# Designing a nanobody against CENPB DNA-binding domain-containing protein 1

The surface our nanobody covers is mostly helical, with a few loop residues, and mixes charged side chains with histidines, leucines and a tyrosine. It belongs to CENPB DNA-binding domain-containing protein 1 of Portunus trituberculatus. Nothing here is measured: both structures and outcomes come from prediction.

Target sequence: MPPKHPATSPAMSPSVAKKTRKSLTLEAKLDIIHRQERGEKTNSIARHHGLTPSTVSTIFKSTDSIKKAEYVDL

Starting nanobody: EVQLVESGGGLVQTGDSLRLSCAASGSTYSNYRRAWFRQAPGKQRELVARVGLFGDTDYADFAKVRFTISRDTAKQTVYLQMSSLRPEDTAVYYCAVRRNGQYYWGQGTQVTVSS

In silico complex, binder last:
């Protein structure tokens, strides 16, 4: 049986990968919002980023501030 | 890792137009925030134009009228259409990807505008 990826187990599904969240990068937040606006479902976005659906939904509540941060981030 | 390849530079005369292209490869995201910068001899690298993930564009004052940034997402390519070129536009033009608080740069393409 292959070991887990701190060792060798391949990630079979992103939905099982919950990381200890310290802070999300601006790039990750922008991707989350971009995927939502394209119609991707919350659970799918969460799996892609290794987050809970609750965390992703919280990001959606900050869409305007995150888009503003993109504008000033050079 | 993202690799960027600029093209379209050259020697042109005052008043000419050029279109620069920048193809990105090796990307892990379907889209990136893209920008063009330029650096004239003896000057600091300066923003020309950028395009965000959602299509918003921003231009330096000198570029607002004469230059247009655009993107072909299917080709992972960004363009800079430059019109009414002037000798002061002479510079190396770099495309860039903004990611995780950093810019990743191409090797640059020279644009030289003669009188």
């Amino acid at each position: 049986m292959p070991p887990k990826h701190p060792a060798t187990s391949p990630a079979m599904s992103p939905s099982v990968a919950k990381k200890t969240r310290k802070s999300l990068t601006l790039e990750a937040k922008l991707d989350i919002i971009h995927r939502q606006e394209r119609g991707e479902k919350t659970n799918s976005i969460a799996r892609h980023h290794g987050l809970t659906p609750s965390t992703v939904s919280t990001i959606f509540k900050s869409t305007d501030s995150i888009k503003k941060a993109e504008y000033v981030d050079l | 890792e993202v690799q960027l390849v600029e093209s379209g530079g050259g020697l042109v005369q005052t008043g000419d137009s050029l279109r620069l292209s920048c193809a990105a490869s090796g990307s892990t995201y379907s889209n990136y925030r893209r920008a063009w910068f330029r650096q004239a001899p003896g000057k600091q690298r300066e923003l020309v134009a950028r395009v965000g993930l959602f299509g918003d564009t921003d231009y330096a004052d000198f570029a607002k009228v004469r230059f247009t940034i655009s993107r072909d997402t299917a080709k992972q390519t960004v363009y800079l259409q430059m019109s009414s070129l002037r000798p002061e536009d002479t510079a190396v033009y770099y495309c860039a990807v903004r990611r995780n608080g950093q810019y990743y740069w191409g090797q640059g393409t020279q644009v030289t505008v003669s009188s």

Numbering is sequential along each chain and follows no antibody scheme. All substitutions are in the nanobody, and each mutant is compared with the parent, the best design so far. The starting design has no reliable placement on the target.

## R33L and F54D

Together, R33L in CDR1 and F54D in CDR2 are predicted to be deleterious. They remove a positive charge and an aromatic ring, but neither parent nor mutant docks convincingly, so contacts cannot explain the result.

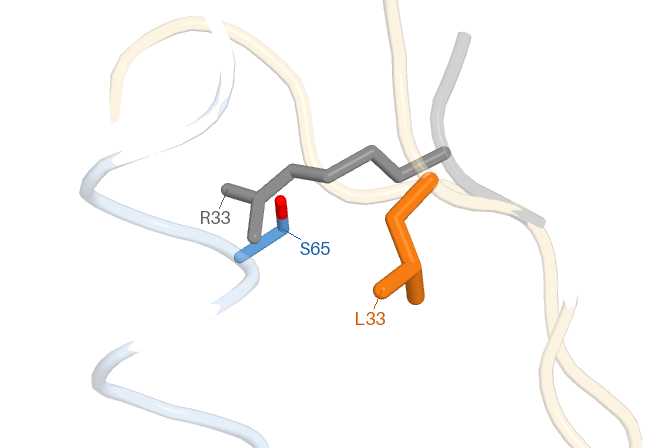
R33L and target S65, with the parent overlaid on the mutant's pose, the old side chain in gray, the new in orange and target residues in blue. Each close-up shows one of several predicted models, with close polar atoms joined by dashes; the text follows the consensus of the predictions, so the two can differ.

## Y29F and L53I

Y29F in CDR1 with L53I in CDR2 is predicted to be deleterious. The changes are conservative, removing a hydroxyl and moving a branch point. The pose remains unresolved and offers no explanation.

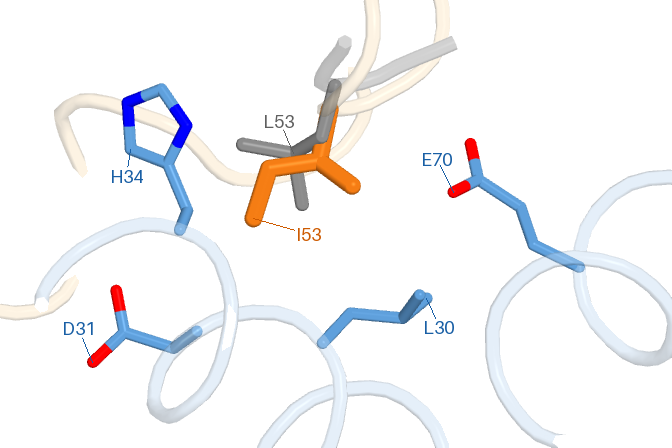
L53I with target L30, D31, H34 and E70.

## N31R, R33Y, D58T and N100G

The prediction for N31R, R33Y, D58T and N100G, spread over all three CDRs, is deleterious. Again there is no dependable interface to interpret, and the starting design remains the parent.

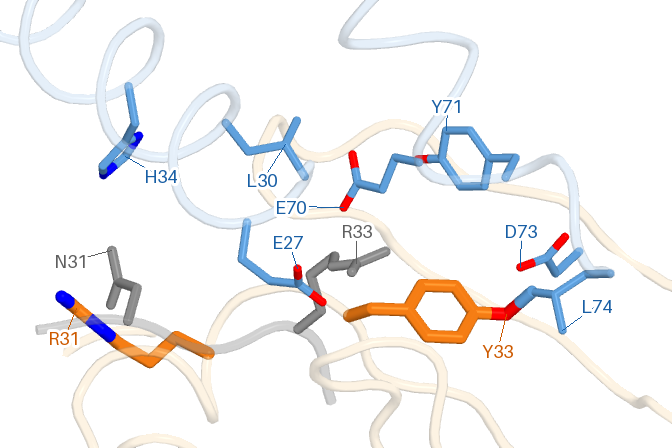
R33Y and N31R with target E27, L30, H34, E70, Y71, D73 and L74.

## Y29F and G52L

Pairing Y29F with G52L in CDR2 is predicted to be beneficial. A defined pose appears, with F29 against target D31 and L52 against target E70 and Y71. Leucine supplies a nonpolar surface that glycine lacks, which plausibly helps seat CDR2. Y29F did not help alongside L53I, but neither substitution is tested alone. This mutant becomes the parent.

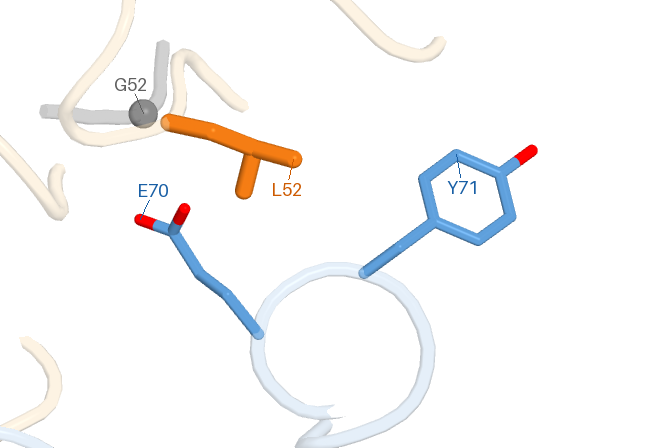
G52L with target E70 and Y71.

## F29V and R33Q

F29V plus R33Q, both in CDR1, is predicted to be deleterious. In the parent, F29 rests on target D31, while R33 touches target L30 and forms salt bridges with target E27, E70 and D73. The mutant has no reliable pose, perhaps because valine has less reach and glutamine cannot balance the acidic cluster.

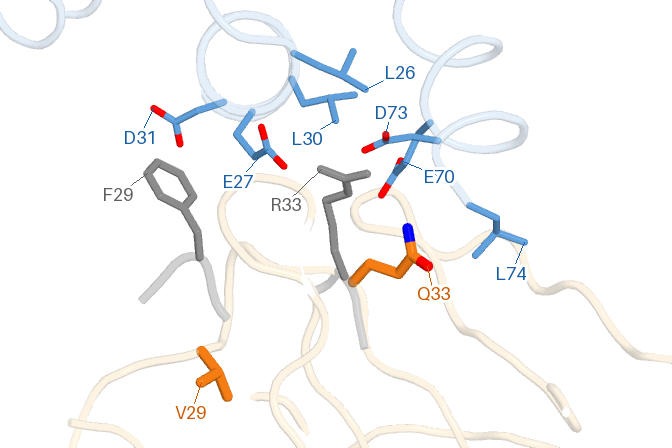
R33Q and F29V with target L26, E27, L30, D31, E70, D73 and L74.

## L52T, D58S, N100Y and G101I

A strongly deleterious effect is predicted for L52T, D58S, N100Y and G101I. The parent's L52 and D58 both lie against target Y71, and in CDR3 the N100 backbone hydrogen-bonds to target E27, which G101 grazes. The mutant no longer docks clearly. Reduced CDR2 packing or added CDR3 bulk could be responsible.

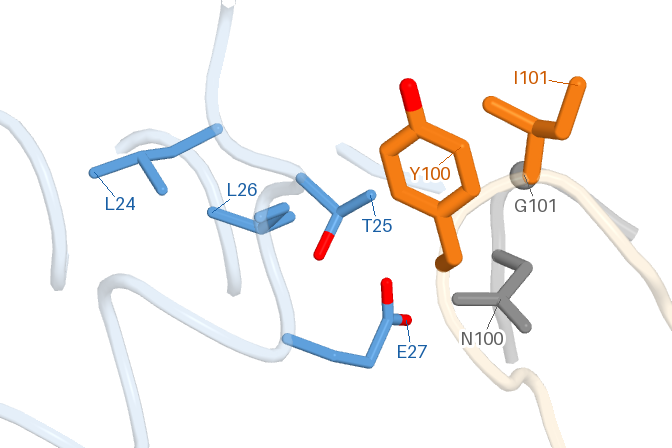
N100Y and G101I overlaid on the parent's pose, with target L24, T25, L26 and E27.

## N31V, L53I, R99Q and N100P

The combination of N31V, L53I, R99Q and N100P is predicted to be strongly beneficial. Where N31 had no stable contact, V31 packs against target H34 and makes a backbone hydrogen bond to target D31. I53 keeps leucine's contacts with target L30 and H34 and its backbone bond to target E70, and adds packing there. P100 trades a backbone bond to target E27 for packing on target T25 and E27. Position 99 only brushes target E27, before and after.

The pose also shifts. F29 reaches target A28 and H49, and the T28 backbone bonds to target H48. R33 gives up its salt bridges to target E70 and D73, and R50 its bond to the target Y71 backbone. Broader packing seems to outweigh these losses, though no single substitution can take the credit. All four are carried forward.

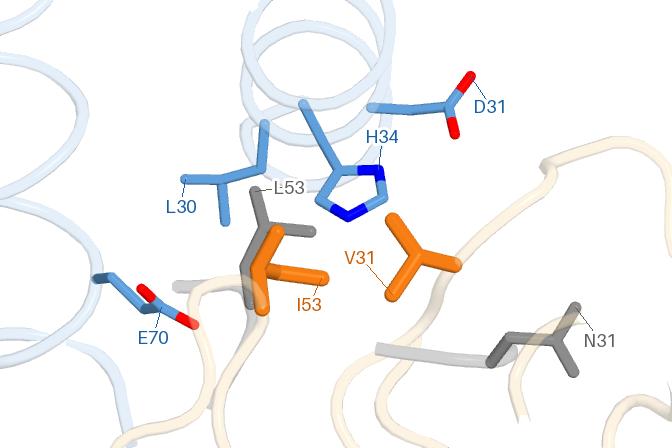
L53I and N31V with target L30, D31, H34 and E70, the parent overlaid on the mutant's pose.

## R50Y and R98T

R50Y in CDR2 and R98T in CDR3 are jointly predicted to be strongly deleterious. The parent's R50 lies against target L74, while R98 forms a salt bridge with target D73 and hydrogen bonds to the backbone of target D73 and L74. Neither replacement offers arginine's charge, which may be why the pose becomes uncertain.

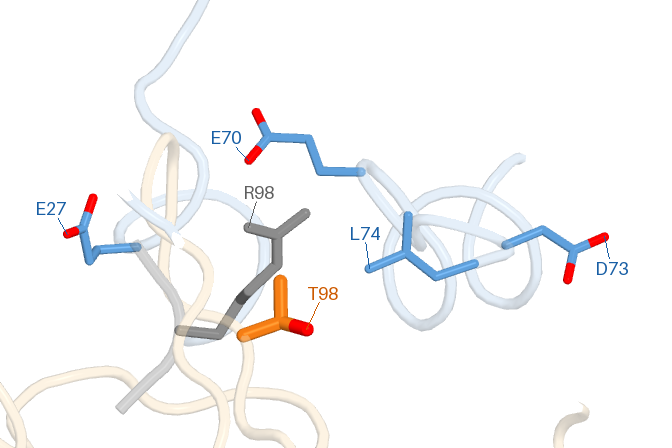
R98T with target E27, E70, D73 and L74.

## I53S and F54T

For I53S with F54T, the predicted effect is strongly deleterious. I53 covers target L30, H34 and E70, and F54 spans target L30, I33, H34, E37 and K67. Small hydroxyl-bearing side chains probably cannot fill this partly hydrophobic patch, and no credible pose remains.

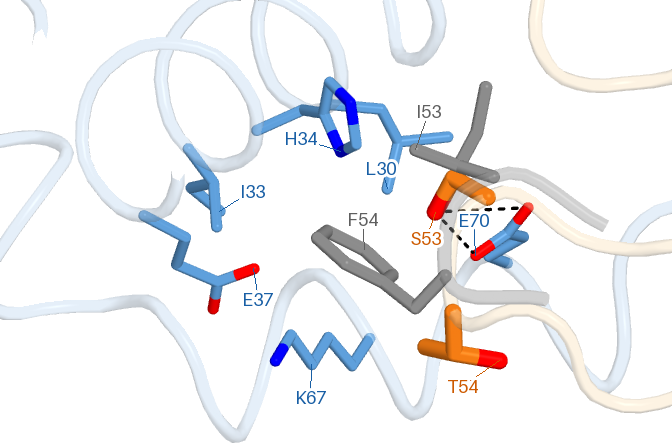
F54T and I53S with target L30, I33, H34, E37, K67 and E70.

## D58R and Y104D

D58R in CDR2 with Y104D in CDR3 is predicted to be beneficial. D58 has no steady contact in the current parent, whereas R58 packs against target Y71, as arginine's long chain and flat end suit an aromatic ring. L52 loses a contact with target L74. Position 104 makes no lasting contact either way, so its contribution is unexplained. The pair is kept in the new parent.

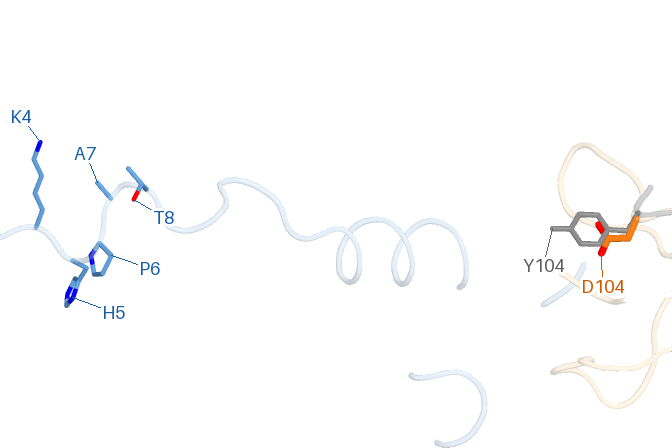
Y104D with target K4, H5, P6, A7 and T8.

## S30I, L52Y, R58K and R98T

Combining S30I, L52Y, R58K and R98T is predicted to be strongly deleterious. S30 hydrogen-bonds to target D31 through both backbone and side chain, while I30, with no hydroxyl, only grazes it. Y52 preserves the packing on target E70 and Y71, but K58 leaves that tyrosine. T98 scarcely reaches target D73 and loses the salt bridge. The pose shifts, and V31 and R33 shed contacts too. Lost polar anchors are a likely cause.

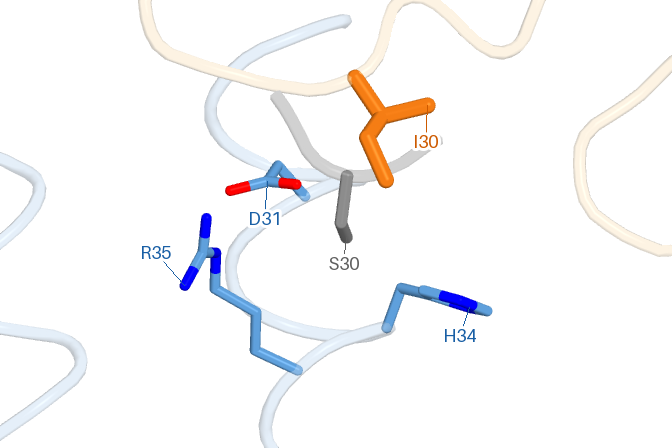
S30I with target D31, H34 and R35.

## F29Y, V31P, I53L and P100N

The mutant with F29Y, V31P, I53L and P100N is predicted to be strongly deleterious. Y29 loses phenylalanine's contacts with target E27, A28, D31 and H49, and P31 leaves target H34. L53 no longer packs on target E70, and N100 only skims target T25 and E27. In the shifted pose R33 regains a salt bridge to target D73, but S30 releases target D31. Proline has no backbone NH and restricts the loop, so it may help displace CDR1.

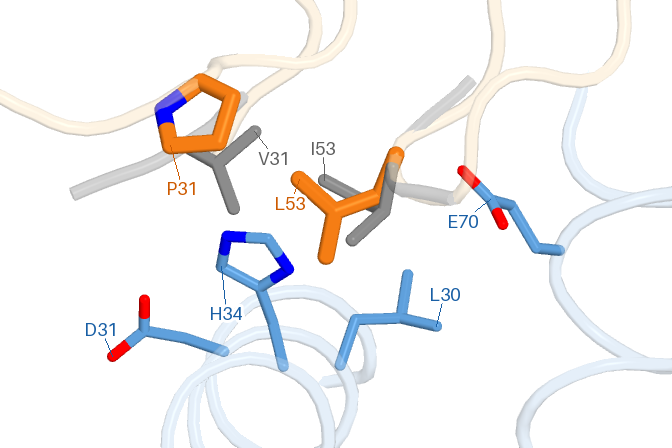
I53L and V31P with target L30, D31, H34 and E70.

## D56N and R98Y

D56N in CDR2, together with R98Y, is predicted to be strongly deleterious. N56 keeps aspartate's hydrogen bond and packing with target Y71. Y98 still touches target L74 but loses the bond to its backbone and the salt bridge to target D73, and R33 also loses contacts. This points toward position 98, although an effect of removing the charge of D56 cannot be excluded.

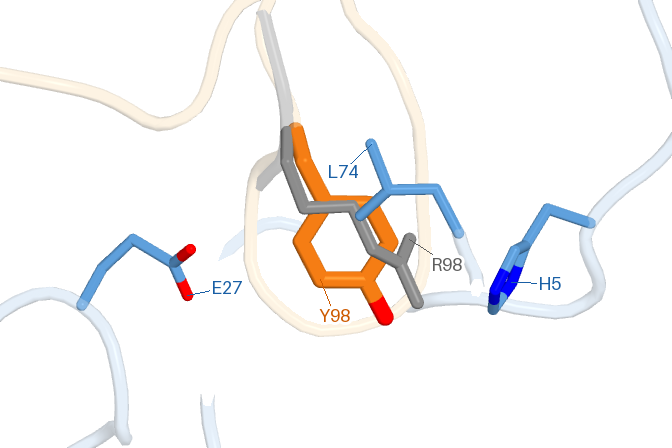
R98Y with target H5, E27 and L74, the parent overlaid on the mutant's pose.

## R33S and R50H

Introducing R33S and R50H is predicted to be strongly deleterious. R33 pairs with target E27, packs on target L30 and E70, and bonds to the backbone of target E70 and D73. Serine retains just a glancing contact with target E70. H50 fails to reach target L74, and R98 stops packing there too. Both length and charge appear to matter.

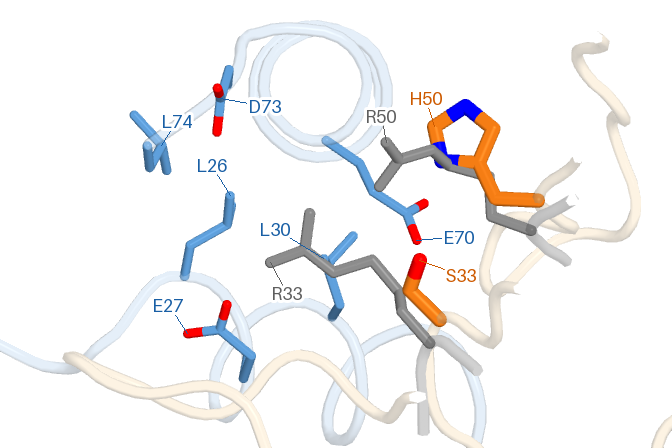
R33S and R50H with target L26, E27, L30, E70, D73 and L74.

## T28Y and L52R

With T28Y and L52R, the predicted outcome is strongly deleterious. The parent's T28 bonds to target H48 through its backbone, and L52 rests on target E70 and Y71. The mutant cannot be placed reliably. Arginine may fit that site poorly despite the nearby acid, or tyrosine may disturb CDR1.

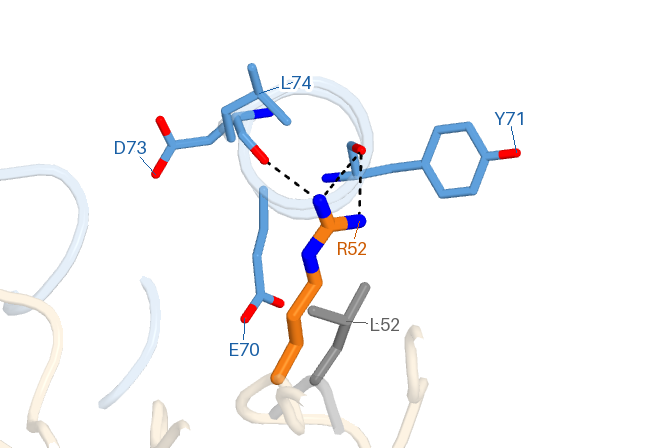
L52R with target E70, Y71, D73 and L74.

## F29I, S30I, L52D and D56H

F29I, S30I, L52D and D56H make a set that is predicted to be strongly deleterious. Neither isoleucine holds its predecessor's contacts around target D31, and H56 loses target Y71. D52 also leaves that tyrosine and sits close to target E70, where like charges should repel. As the pose moves, Y32 meets target E27 and R33 switches its salt bridging from target E27 to E70 and D73, apparently without compensating.

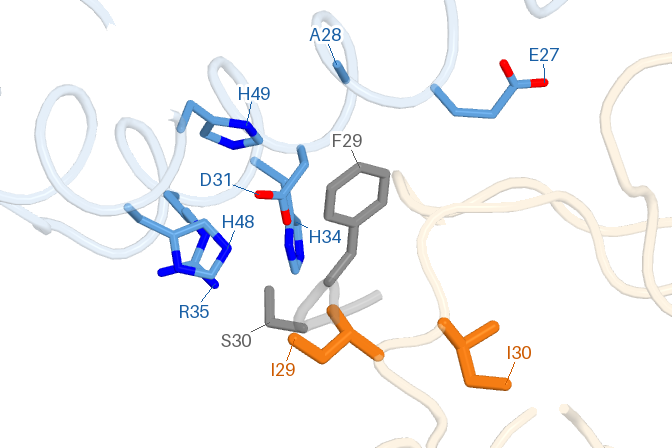
F29I and S30I with target E27, A28, D31, H34, R35, H48 and H49.

## S30G, F54E, R58V and R98T

The predicted effect of S30G, F54E, R58V and R98T is strongly deleterious. They remove the hydroxyl that bonds to target D31, the ring on target I33 and H34, the arginine on target Y71 and the charge paired with target D73. E54 could also repel target E37. With no trustworthy pose, these explanations cannot be separated.

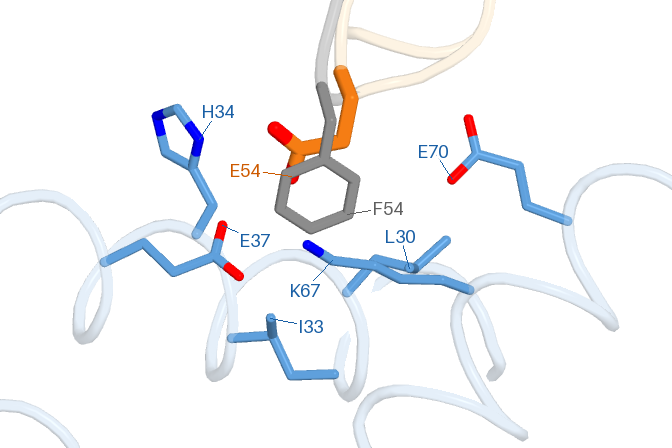
F54E with target L30, I33, H34, E37, K67 and E70.

## F29N and F54W

Taken together, F29N and F54W are predicted to be strongly deleterious. F29 lies across target E27, A28, D31 and H49, and F54 across target I33, H34, E37 and K67. The mutant lacks a settled pose. Asparagine may be too small and polar for the first site, or tryptophan too large for the second.

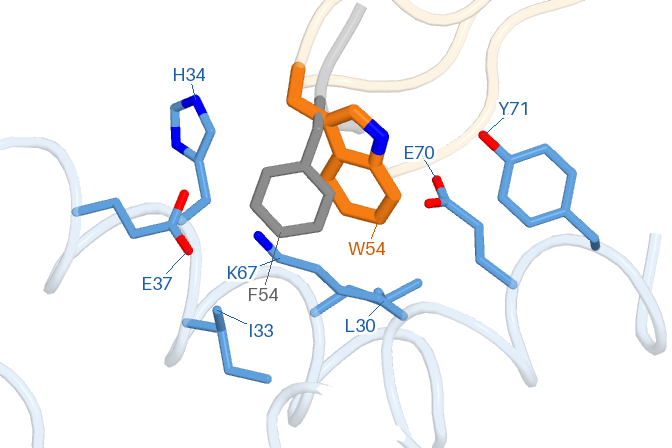
F54W overlaid on the parent's pose, with target L30, I33, H34, E37, K67, E70 and Y71.

## The resulting design

The best design overall is the parent established by D58R and Y104D. It also carries Y29F, N31V, G52L, L53I, R99Q and N100P. It is predicted to be far better than the start, with moderate confidence in its interface.

Final nanobody: EVQLVESGGGLVQTGDSLRLSCAASGSTFSVYRRAWFRQAPGKQRELVARVLIFGDTRYADFAKVRFTISRDTAKQTVYLQMSSLRPEDTAVYYCAVRQPGQYDWGQGTQVTVSS

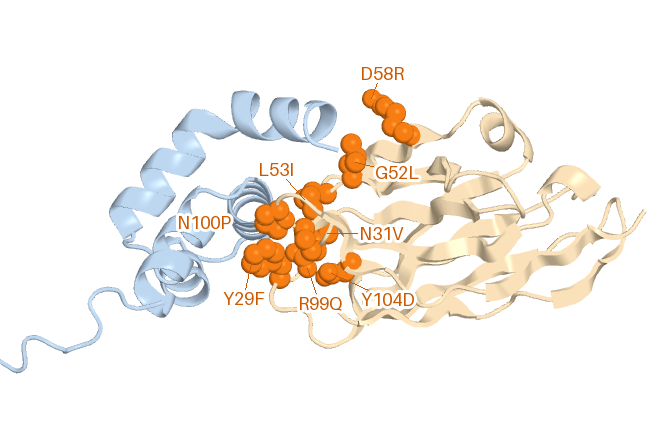
The whole final complex, with the target in pale blue, the nanobody in pale orange and side chains that differ from the start as orange spheres.

## What this target wants from a binder

The predictions favor nonpolar packing along the target's helices. On the nanobody, that means phenylalanine at 29 against target A28, D31 and H49, valine at 31 against target H34, and isoleucine and phenylalanine at 53 and 54 over target L30, I33 and H34. Leucine at 52 covers target E70 and Y71, and proline at 100 meets target T25 and E27.

They also favor polar anchors around that packing. The nanobody's R33 and R98 pair with target E27 and D73 and bond to nearby target backbone, while R50 lies on target L74. S30 supplies a hydroxyl for target D31, and D56 and R58 engage target Y71.

Because substitutions always come in groups, these single-position preferences are inferences. The predictions argue against replacing those arginines, putting isoleucine or glycine at 30, making 53 and 54 small and polar, or placing a charge at 52. They also give no support to exchanging the phenylalanines at 29 and 54, even for other aromatic residues.